# Designing a minibinder for a Cellulomonas GAF protein

The target is a GAF domain-containing protein from Cellulomonas, and the sequence used here may be just one domain of it. The binding site runs along a helix near its C-terminus, where nonpolar side chains lie among charged ones, and takes in a little of the neighboring surface.

Target sequence: MTTTEQGTTTDVPDGTGQHALDVLDRYGLLHSFDGPEYEDLIELATDVTGAELATITLVLPAEGVVRARVGSQVATIDAAQSFTAVTVRDRLHPTVVGDMTADPRFADNPYVTGHHRVRAYIGVTVSSVEDEPIATVEVFDTRVREWTERQVRHMTILGRMVEAHFELRRLLHEAFQGD

The starting binder, a helical protein of 64 residues: MAEKPLKKFLKKALEYIKKQPKANRPIIAILVLSKMYAAMKKYGIDDIEFWNEAVEEIVDVLNQ

This is the structural model for those sequences.
């Protein structure tokens, strides 16, 4: 009989590292992340917000975030690591930041203070049917933005679309494991 | 051989659709069909009867 005692003895701010890996493994996301549908959703995120960059970022152990990037290539990929953790910490609500230099959660982040000059962000958590974080859908801009309620709502809707894609991916992954 | 897993997938996907609020079901159904089609292409399943049956089952759920 195997217990999950390891996950209960460490004070990790953002879920346990093994639990996050177990979730990704169940979804077939641990070793691969491919599909034109994710690129389409990321492109739509930039269209509806006017943001310069959008990503889907996988949630990994607090010390290491391996990004599965879908969409355009951008030099701010590593920035998603630090922002994803903030978004997932309050996963029931979008993280909406119009001016990251004025937000204590982000003002000292190297991607805000350094040459990447990230200034605005929306992050939405993508969760499993058991309410476990899997990923985030994020948009970034180097300009200070005044995000509208419609733009935030569209990002929330896109998050739900990614959730559905991941759940269907999980169901398909499980269906073929017995073969 | 690959048809059996796809039937298993469809059964579970229909249950997933049923758990969604009615307003969300059509979008999820489109995604299920997209996944079915992609898997059929990936595994070389060229069975129009299988596809038509899947569509009918999904439509039945949407009408509930």
């Amino acid at each position: 009989m195997t217990t999950t005692e390891q996950g209960t003895t460490t004070d990790v701010p953002d879920g346990t590292g093994q639990h996050a890996l177990d979730v990704l493994d169940r979804y077939g996301l641990l070793h691969s992340f491919d599909g034109p549908e994710y690129e389409d959703l990321i492109e739509l995120a930039t269209d509806v917000t006017g943001a310069e960059l959008a990503t889907i970022t996988l949630v990994l152990p607090a010390e290491g975030v391996v990004r599965a990037r879908v969409g355009s290539q951008v030099a701010t990929i590593d920035a998603a690591q630090s922002f994803t953790a903030v978004t997932v910490r309050d996963r029931l609500h979008p993280t909406v930041v119009g001016d990251m230099t004025a937000d204590p959660r982000f003002a000292d982040n190297p991607y805000v203070t350094g040459h990447h000059r990230v200034r605005a962000y929306i992050g939405v958590t993508v969760s499993s049917v058991e309410d476990e974080p899997i990923a985030t859908v994020e948009v970034f801009d180097t300009r200070v933005r005044e995000w509208t309620e419609r733009q935030v709502r569209h990002m929330t809707i896109l998050g739900r679309m990614v959730e559905a894609h991941f759940e269907l991916r999980r169901l398909l992954h499980e269906a073929f494991q017995g073969d | 051989m690959a048809e059996k897993p796809l039937k298993k997938f469809l059964k579970k996907a229909l249950e997933y659709i049923k758990k969604q609020p009615k307003a969300n079901r059509p979008i999820i159904a489109i995604l299920v069909l997209s996944k079915m089609y992609a898997a059929m292409k990936k595994y070389g399943i060229d069975d129009i009867e299988f596809w038509n049956e899947a569509v009918e089952e999904i439509v039945d759920v949407l009408n509930q």

Its first two helices face the target, while the third stays clear. All the complexes described here are computer models, and every outcome is a prediction drawn from them, not a measurement. Each mutant is compared with the parent sequence, meaning the best design up to that point.

## Binder side chains along the target helix

What happens with L6R in the binder's first helix and L31H in its second? Predicted binding is far weaker. In the parent, L6 rests against the target's F176, and L31 against its M161 and H165. The mutant cannot be placed reliably on the target, so its contacts are unknown. Both substitutions put a polar group where a leucine meets the target, which probably costs hydrophobic contact, though their shares of the loss cannot be separated.

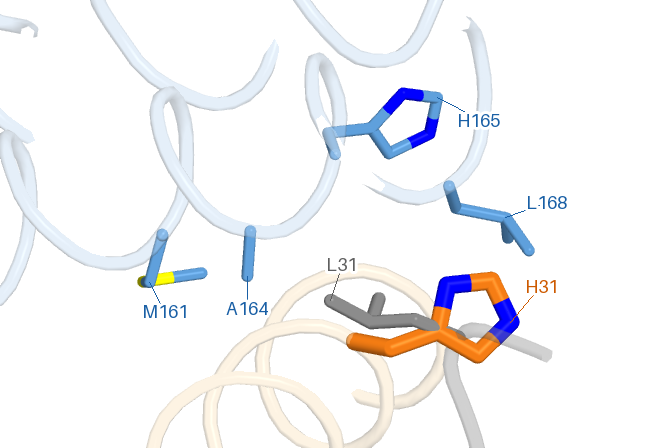
The binder's L31H is shown near M161, A164, H165 and L168, with the old side chain gray, the new one orange and target residues blue. The close-ups each come from a single predicted structure, whose polar contacts are dashed; the description keeps to bonds found in a majority of the models.

How does the first helix respond to F9A and Y16R? This mutant is expected to be a much weaker binder. The parent's F9 lies across the target's L168, L171 and L172, and Y16 leans on E167 and L168. Alanine is too small to cover those leucines, and arginine trades a flat ring for a flexible, charged chain. Losing both aromatic surfaces may explain why no dependable binding arrangement emerges.

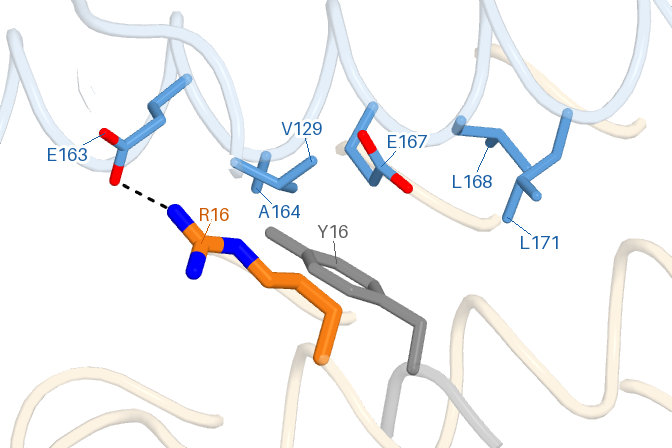
Binder substitution Y16R is drawn with target residues including A164, E167, L168 and L171.

What about L6F with F9I, where both positions stay hydrophobic? Predicted affinity falls sharply. The model gives no trustworthy replacement for L6's contact with the target's F176 or for F9's contact with the leucine patch. The pair moves the aromatic ring one turn along the binder helix, and the result suggests that shape and placement matter here as well as greasiness.

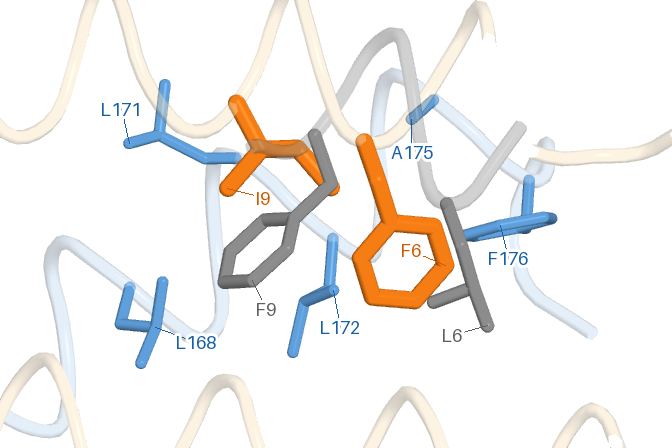
F9I and L6F on the binder appear beside the target's L168, L171, L172, A175 and F176.

Now take L6I, with Y43M in the second helix: how does it compare? It ranks far lower. The parent's L6 and Y43 both meet the target's F176, whereas the mutant's position on the target is uncertain. Isoleucine branches closer to the backbone than leucine, and methionine lacks tyrosine's ring, so either could spoil the fit around that phenylalanine.

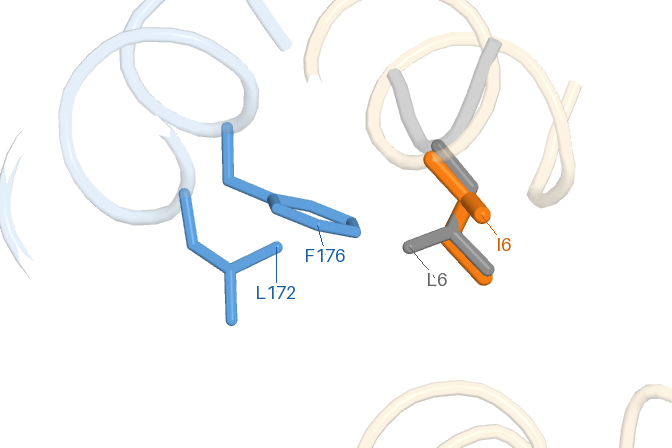
The binder's L6I is overlaid on the parent's pose, next to target residues L172 and F176.

What follows from L6M and K35R? The pair is predicted to be deleterious. M6 keeps the contact with the target's F176 and also reaches L172. Like the lysine it replaces in the second helix, R35 forms a salt bridge with the target's E37 and touches L168, and it adds hydrogen bonds to Y38 and H165 and a contact with L172. These richer contacts do not explain the decline, and the parent stays as it is.

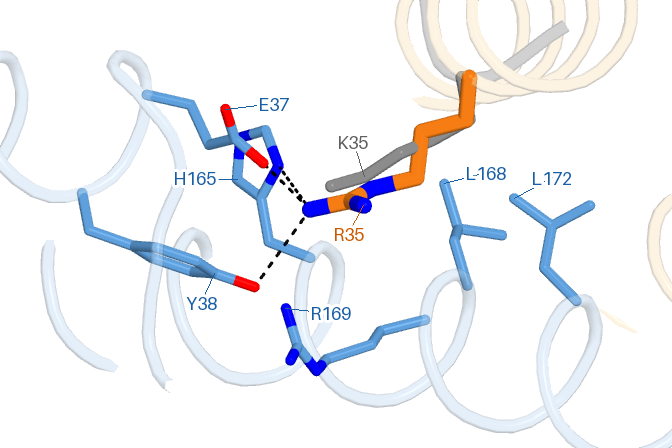
Binder substitution K35R is shown among the target's E37, Y38, H165, L168, R169 and L172.

## The N-terminal end and the second helix

What is the effect of P5N and P26A, early in the first and second helices respectively? Predicted binding is stronger, and this mutant becomes the parent sequence. N5 sits against the target's A175 and F176 just as proline did, position 26 makes no lasting contact either way, and the binder's K8 slips away from A175. The contacts therefore offer no clear reason for the gain. Proline lacks the backbone NH used in helical hydrogen bonds, so replacing it may let one or both helices settle better.

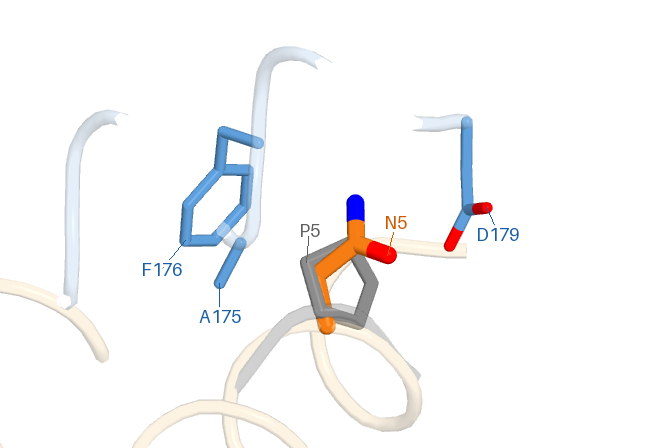
P5N on the binder is pictured with the target's A175, F176 and D179.

Does the single substitution L31M make a difference? Predicted affinity rises, and M31 is carried forward. Leucine contacted the target's M161 and H165, and methionine keeps both while extending to A164 and L168. Nearby, the binder's I28 comes to rest on A164 as I27 loosens from M161. Here the gain belongs to one substitution, probably because a longer, unbranched nonpolar chain can follow the surface between turns of the target helix.

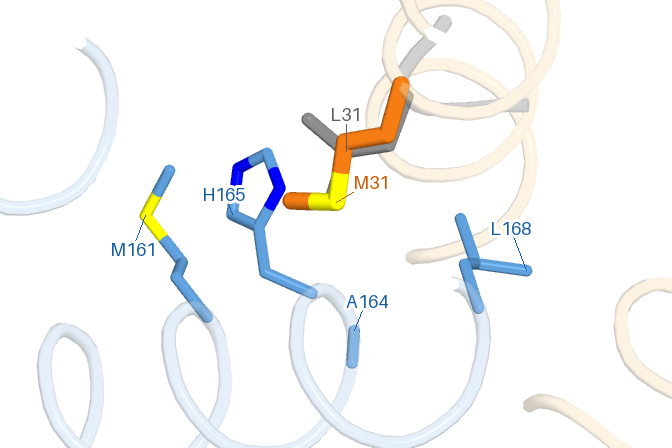
The binder's L31M is drawn against target residues M161, A164, H165 and L168.

Where do N5K and F9W take the design? It is expected to be a far weaker binder. K5 retains the contacts with the target's A175 and F176 and adds a salt bridge to D179. W9 stays on L171 and L172, but exchanges phenylalanine's nonpolar contact with L168 for a hydrogen bond to that residue's backbone. Elsewhere, the binder's K35 gains a hydrogen bond to H165 and its A39 meets L172. The larger ring may fit the leucine patch poorly, although K5 could also contribute. The new polar bonds do not offset the loss.

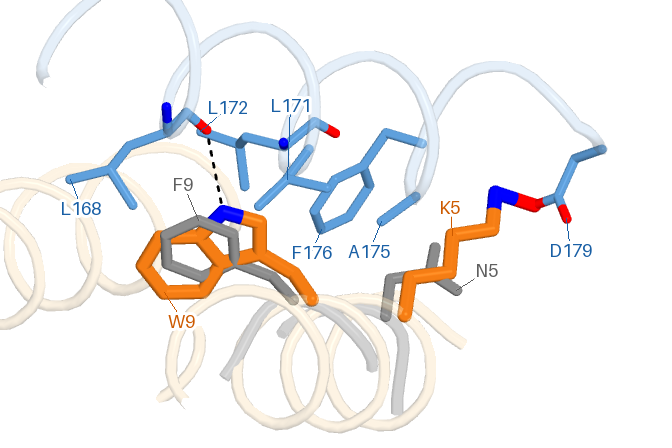
Binder substitutions F9W and N5K are shown with the target's L168, L171, L172, A175, F176 and D179.

And if A2V and L6F enlarge two side chains near the N-terminus? The mutant ranks lower. Both positions touch the target's F176 before and after, and the binder's K8 returns to A175. Farther along, however, F9 loses its contact with L168 and I28 loses A164. Extra bulk at this end may nudge the binder away from the middle of the site.

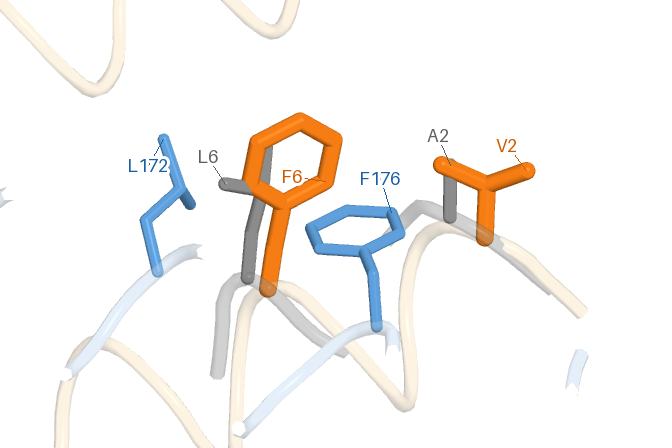
L6F and A2V on the binder appear near the target's L172 and F176.

How do I27L and M31S fare in the second helix? Together they are predicted to be strongly deleterious. I27 only grazed the target's M161, and L27 has no consistent partner. S31 makes a hydrogen bond to H165 but gives up methionine's broad contact from M161 to L168, and the binder's Y16 also loses L168. The small, polar serine is the likelier cause, which would agree with the poor showing of the mutant containing H31.

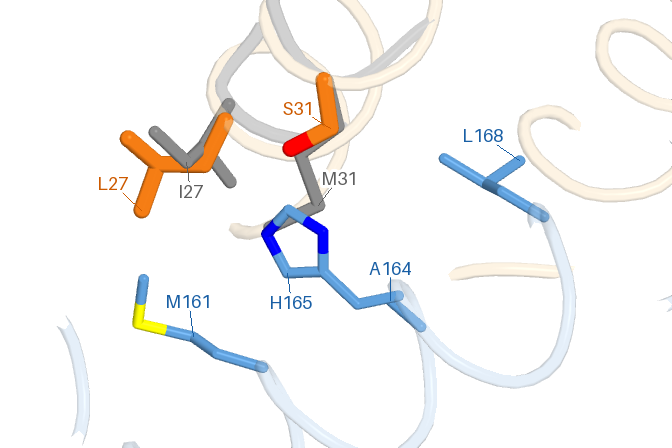
The binder's M31S and I27L are shown beside target residues M161, A164, H165 and L168.

## The middle of the site and the outer helix

What comes of pairing A13Y with Y16R in the first helix? Predicted binding is much weaker, and the model finds no convincing placement. The parent's A13 just brushes the target's L168 and L171, so a tyrosine there may be too large. R16 removes the ring that lies against A164, E167 and L168. Arginine might seem a natural partner for E167, yet both mutants containing it rank far lower, each with another substitution that could be responsible.

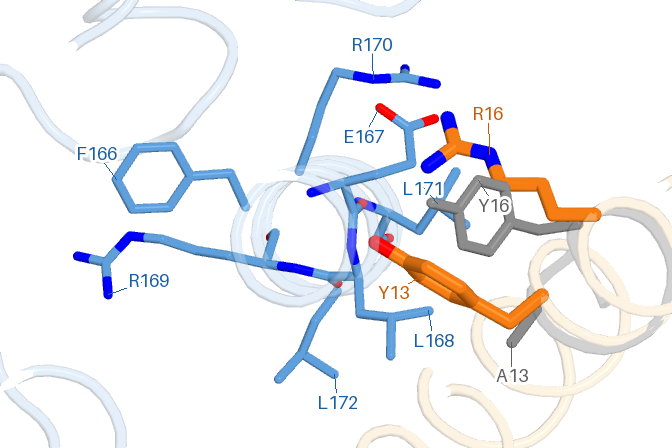
Binder substitutions Y16R and A13Y are laid onto the parent's pose, near target residues including E167, L168, L171 and L172.

Does V61I, in the third helix, shift the outcome? It is predicted to be neutral, and the parent keeps its valine. Neither side chain makes steady contact with the target, and adding one carbon away from the interface apparently changes little.

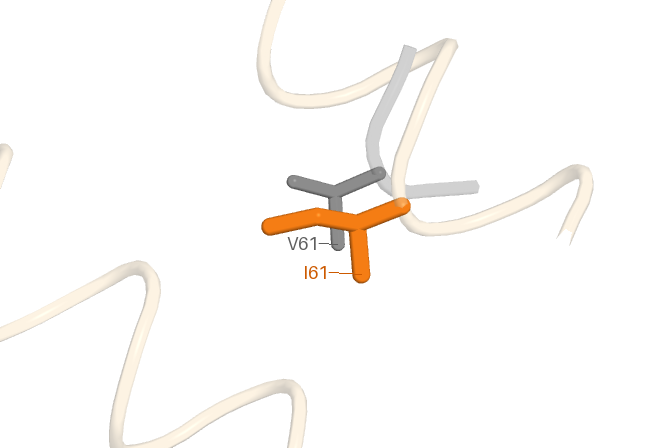
V61I is shown on the binder, with no target residue close enough to be drawn.

What about Y16L together with K35T? Predicted affinity falls steeply. L16 touches the same target residues as tyrosine, namely A164, E167 and L168, though with a smaller surface. T35 loses lysine's salt bridge to E37 and only skims L168 and L172. The clearer change is at position 35, where threonine seems too short to span the gap, but the missing ring at 16 may matter too.

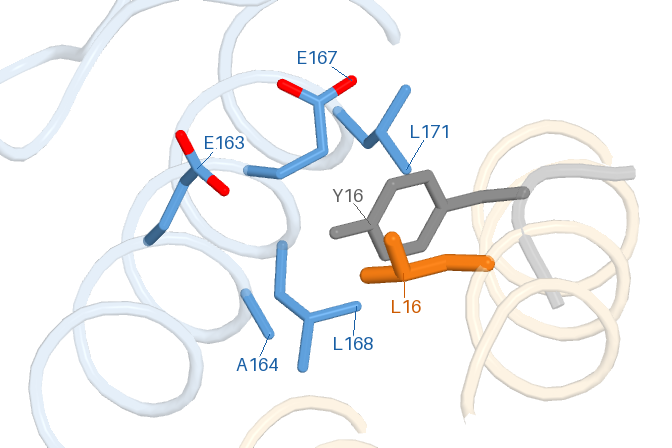
The binder's Y16L is drawn with the target's E163, A164, E167, L168 and L171.

## The rims of the interface

How does the second helix take N24D and K35Y? The mutant is expected to be a stronger binder and becomes the new parent sequence. N24 hardly reached the target's R160, whereas D24 forms a salt bridge with it and touches M161. Y35 gives up the salt bridge to E37, keeps the contact with L168, and hydrogen-bonds to both the side chain and the backbone of H165. The binder's Y16 loses L168 along the way. Tyrosine plausibly suits this spot by offering a rigid nonpolar ring tipped with a hydroxyl, but either substitution could account for the gain.

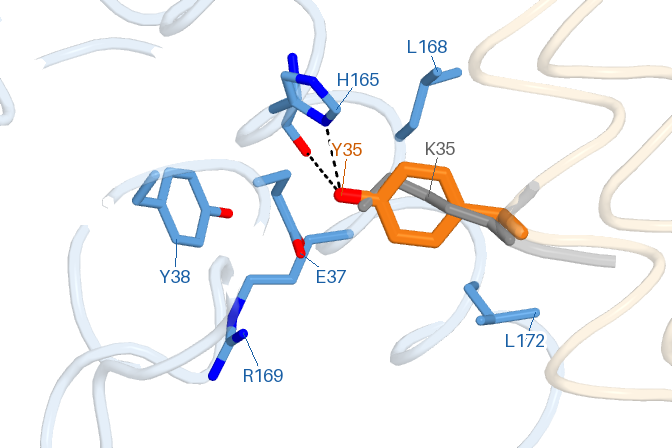
Binder substitution K35Y appears among target residues E37, Y38, H165, L168, R169 and L172.

What does K12R do in the first helix? Predicted binding is about the same, so lysine stays. Both side chains lie along the target's L171 and form a salt bridge with E174. Arginine also brings its positive charge near the target's R170, which may cancel any advantage of its larger head group.

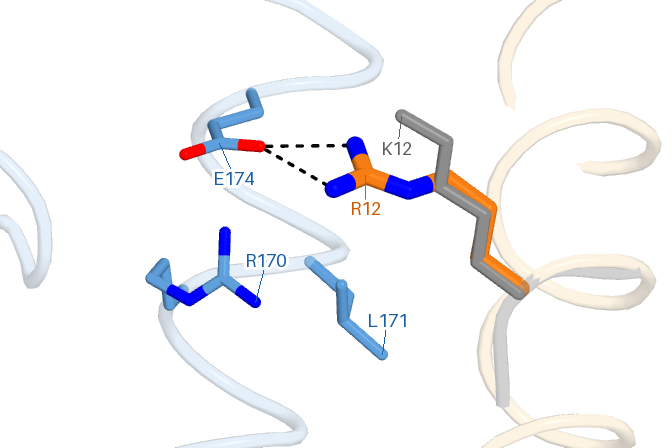
K12R on the binder is pictured with the target's R170, L171 and E174.

Do A2H and A23E alter the ranking? The mutant ranks about level with the parent and is not carried forward. H2 touches the target's F176 as alanine did, and position 23, at the start of the second helix, stays out of steady contact. The binder's D24 loses its contact with M161 at no evident cost. These peripheral positions appear to have some latitude.

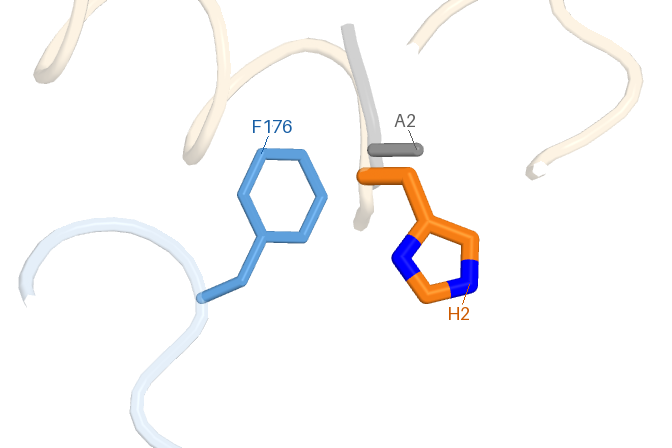
The binder's A2H is shown next to the target's F176.

What results from K8G and D24L? The combination is predicted to be beneficial, and both substitutions enter the parent sequence. K8 had only a faint contact with the target's A175, and G8 has no steady one. L24 gives up aspartate's salt bridge with R160 and its contact with M161, and lies against R160 instead. Leucine may suit the nonpolar stem of that arginine, but the contacts do not clearly explain the gain, and G8 may share in it. The salt bridge is evidently dispensable in this model.

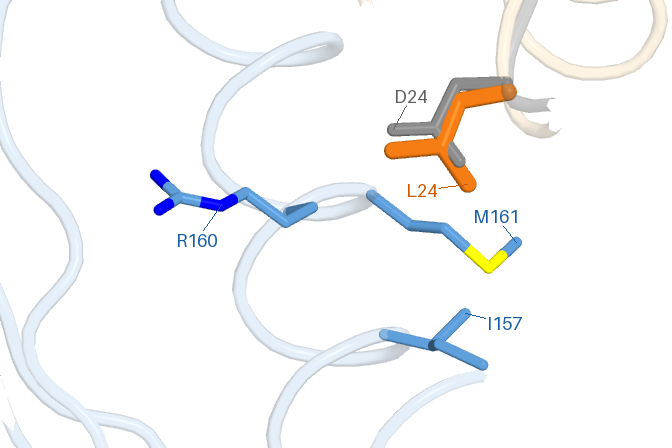
Binder substitution D24L is drawn beside the target's I157, R160 and M161.

How do N5G and Y35Q compare with this parent? Predicted binding is weaker. With no side chain, G5 scarcely reaches the target's A175 and F176, which N5 contacted. Q35 still meets L168 but loses tyrosine's hydrogen bonds to H165 and its contact with R169. Both substitutions thin the interface, so either may lie behind the drop.

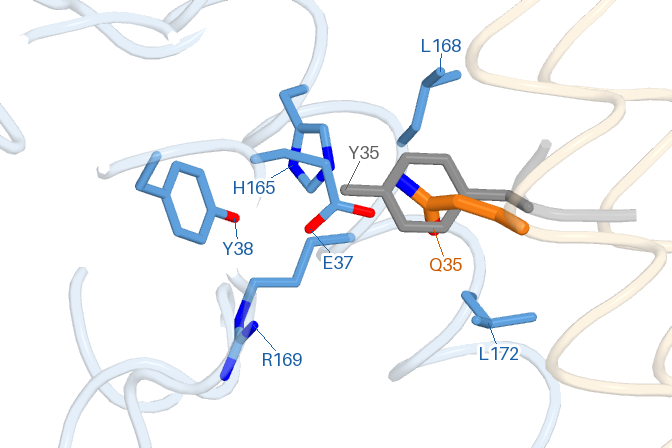
The binder's Y35Q is shown with target residues E37, Y38, H165, L168, R169 and L172.

## The whole interface

The best design overall carries P5N, K8G, N24L, P26A, L31M and K35Y. It ranks far higher than the starting binder, and its interface is predicted with confidence.

Its sequence: MAEKNLKGFLKKALEYIKKQPKALRAIIAIMVLSYMYAAMKKYGIDDIEFWNEAVEEIVDVLNQ

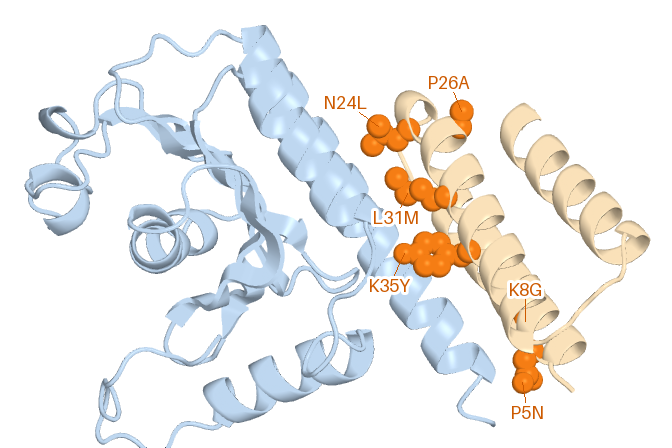
The final complex is shown with the target pale blue, the binder pale orange and the side chains that differ from the start as orange spheres.

The predictions favor a largely nonpolar binder face laid along the target helix from R160 to F176. On the binder's first helix, that means a phenylalanine at 9 across the target's L168, L171 and L172, and a tyrosine at 16 against V129, A164 and E167. Around the target's F176, they favor the binder's L6 and Y43, with N5 alongside. Position 12 accepts either lysine or arginine to cover L171 and pair with E174.

On the second helix, the clearest preference is for methionine at 31, whose flexible nonpolar chain spans the target's M161, A164, H165 and L168. The binder's I28, V32 and A39 continue that face against A164, L168 and L172. The best design also has a tyrosine at 35, hydrogen-bonded to H165, and a leucine at 24 against R160.

The predictions argue against polar residues at 6 and 31, against replacing the rings at 9, 16 and 43, against bulk at 13, and against threonine or glutamine at 35. Even hydrophobic swaps at 6 and 9 appear only in lower-ranking mutants. These cautions come from paired substitutions, so they are less certain than the preference for M31. Extra salt bridges and hydrogen bonds do not reliably raise predicted affinity, and they seem a poor trade for a close nonpolar fit.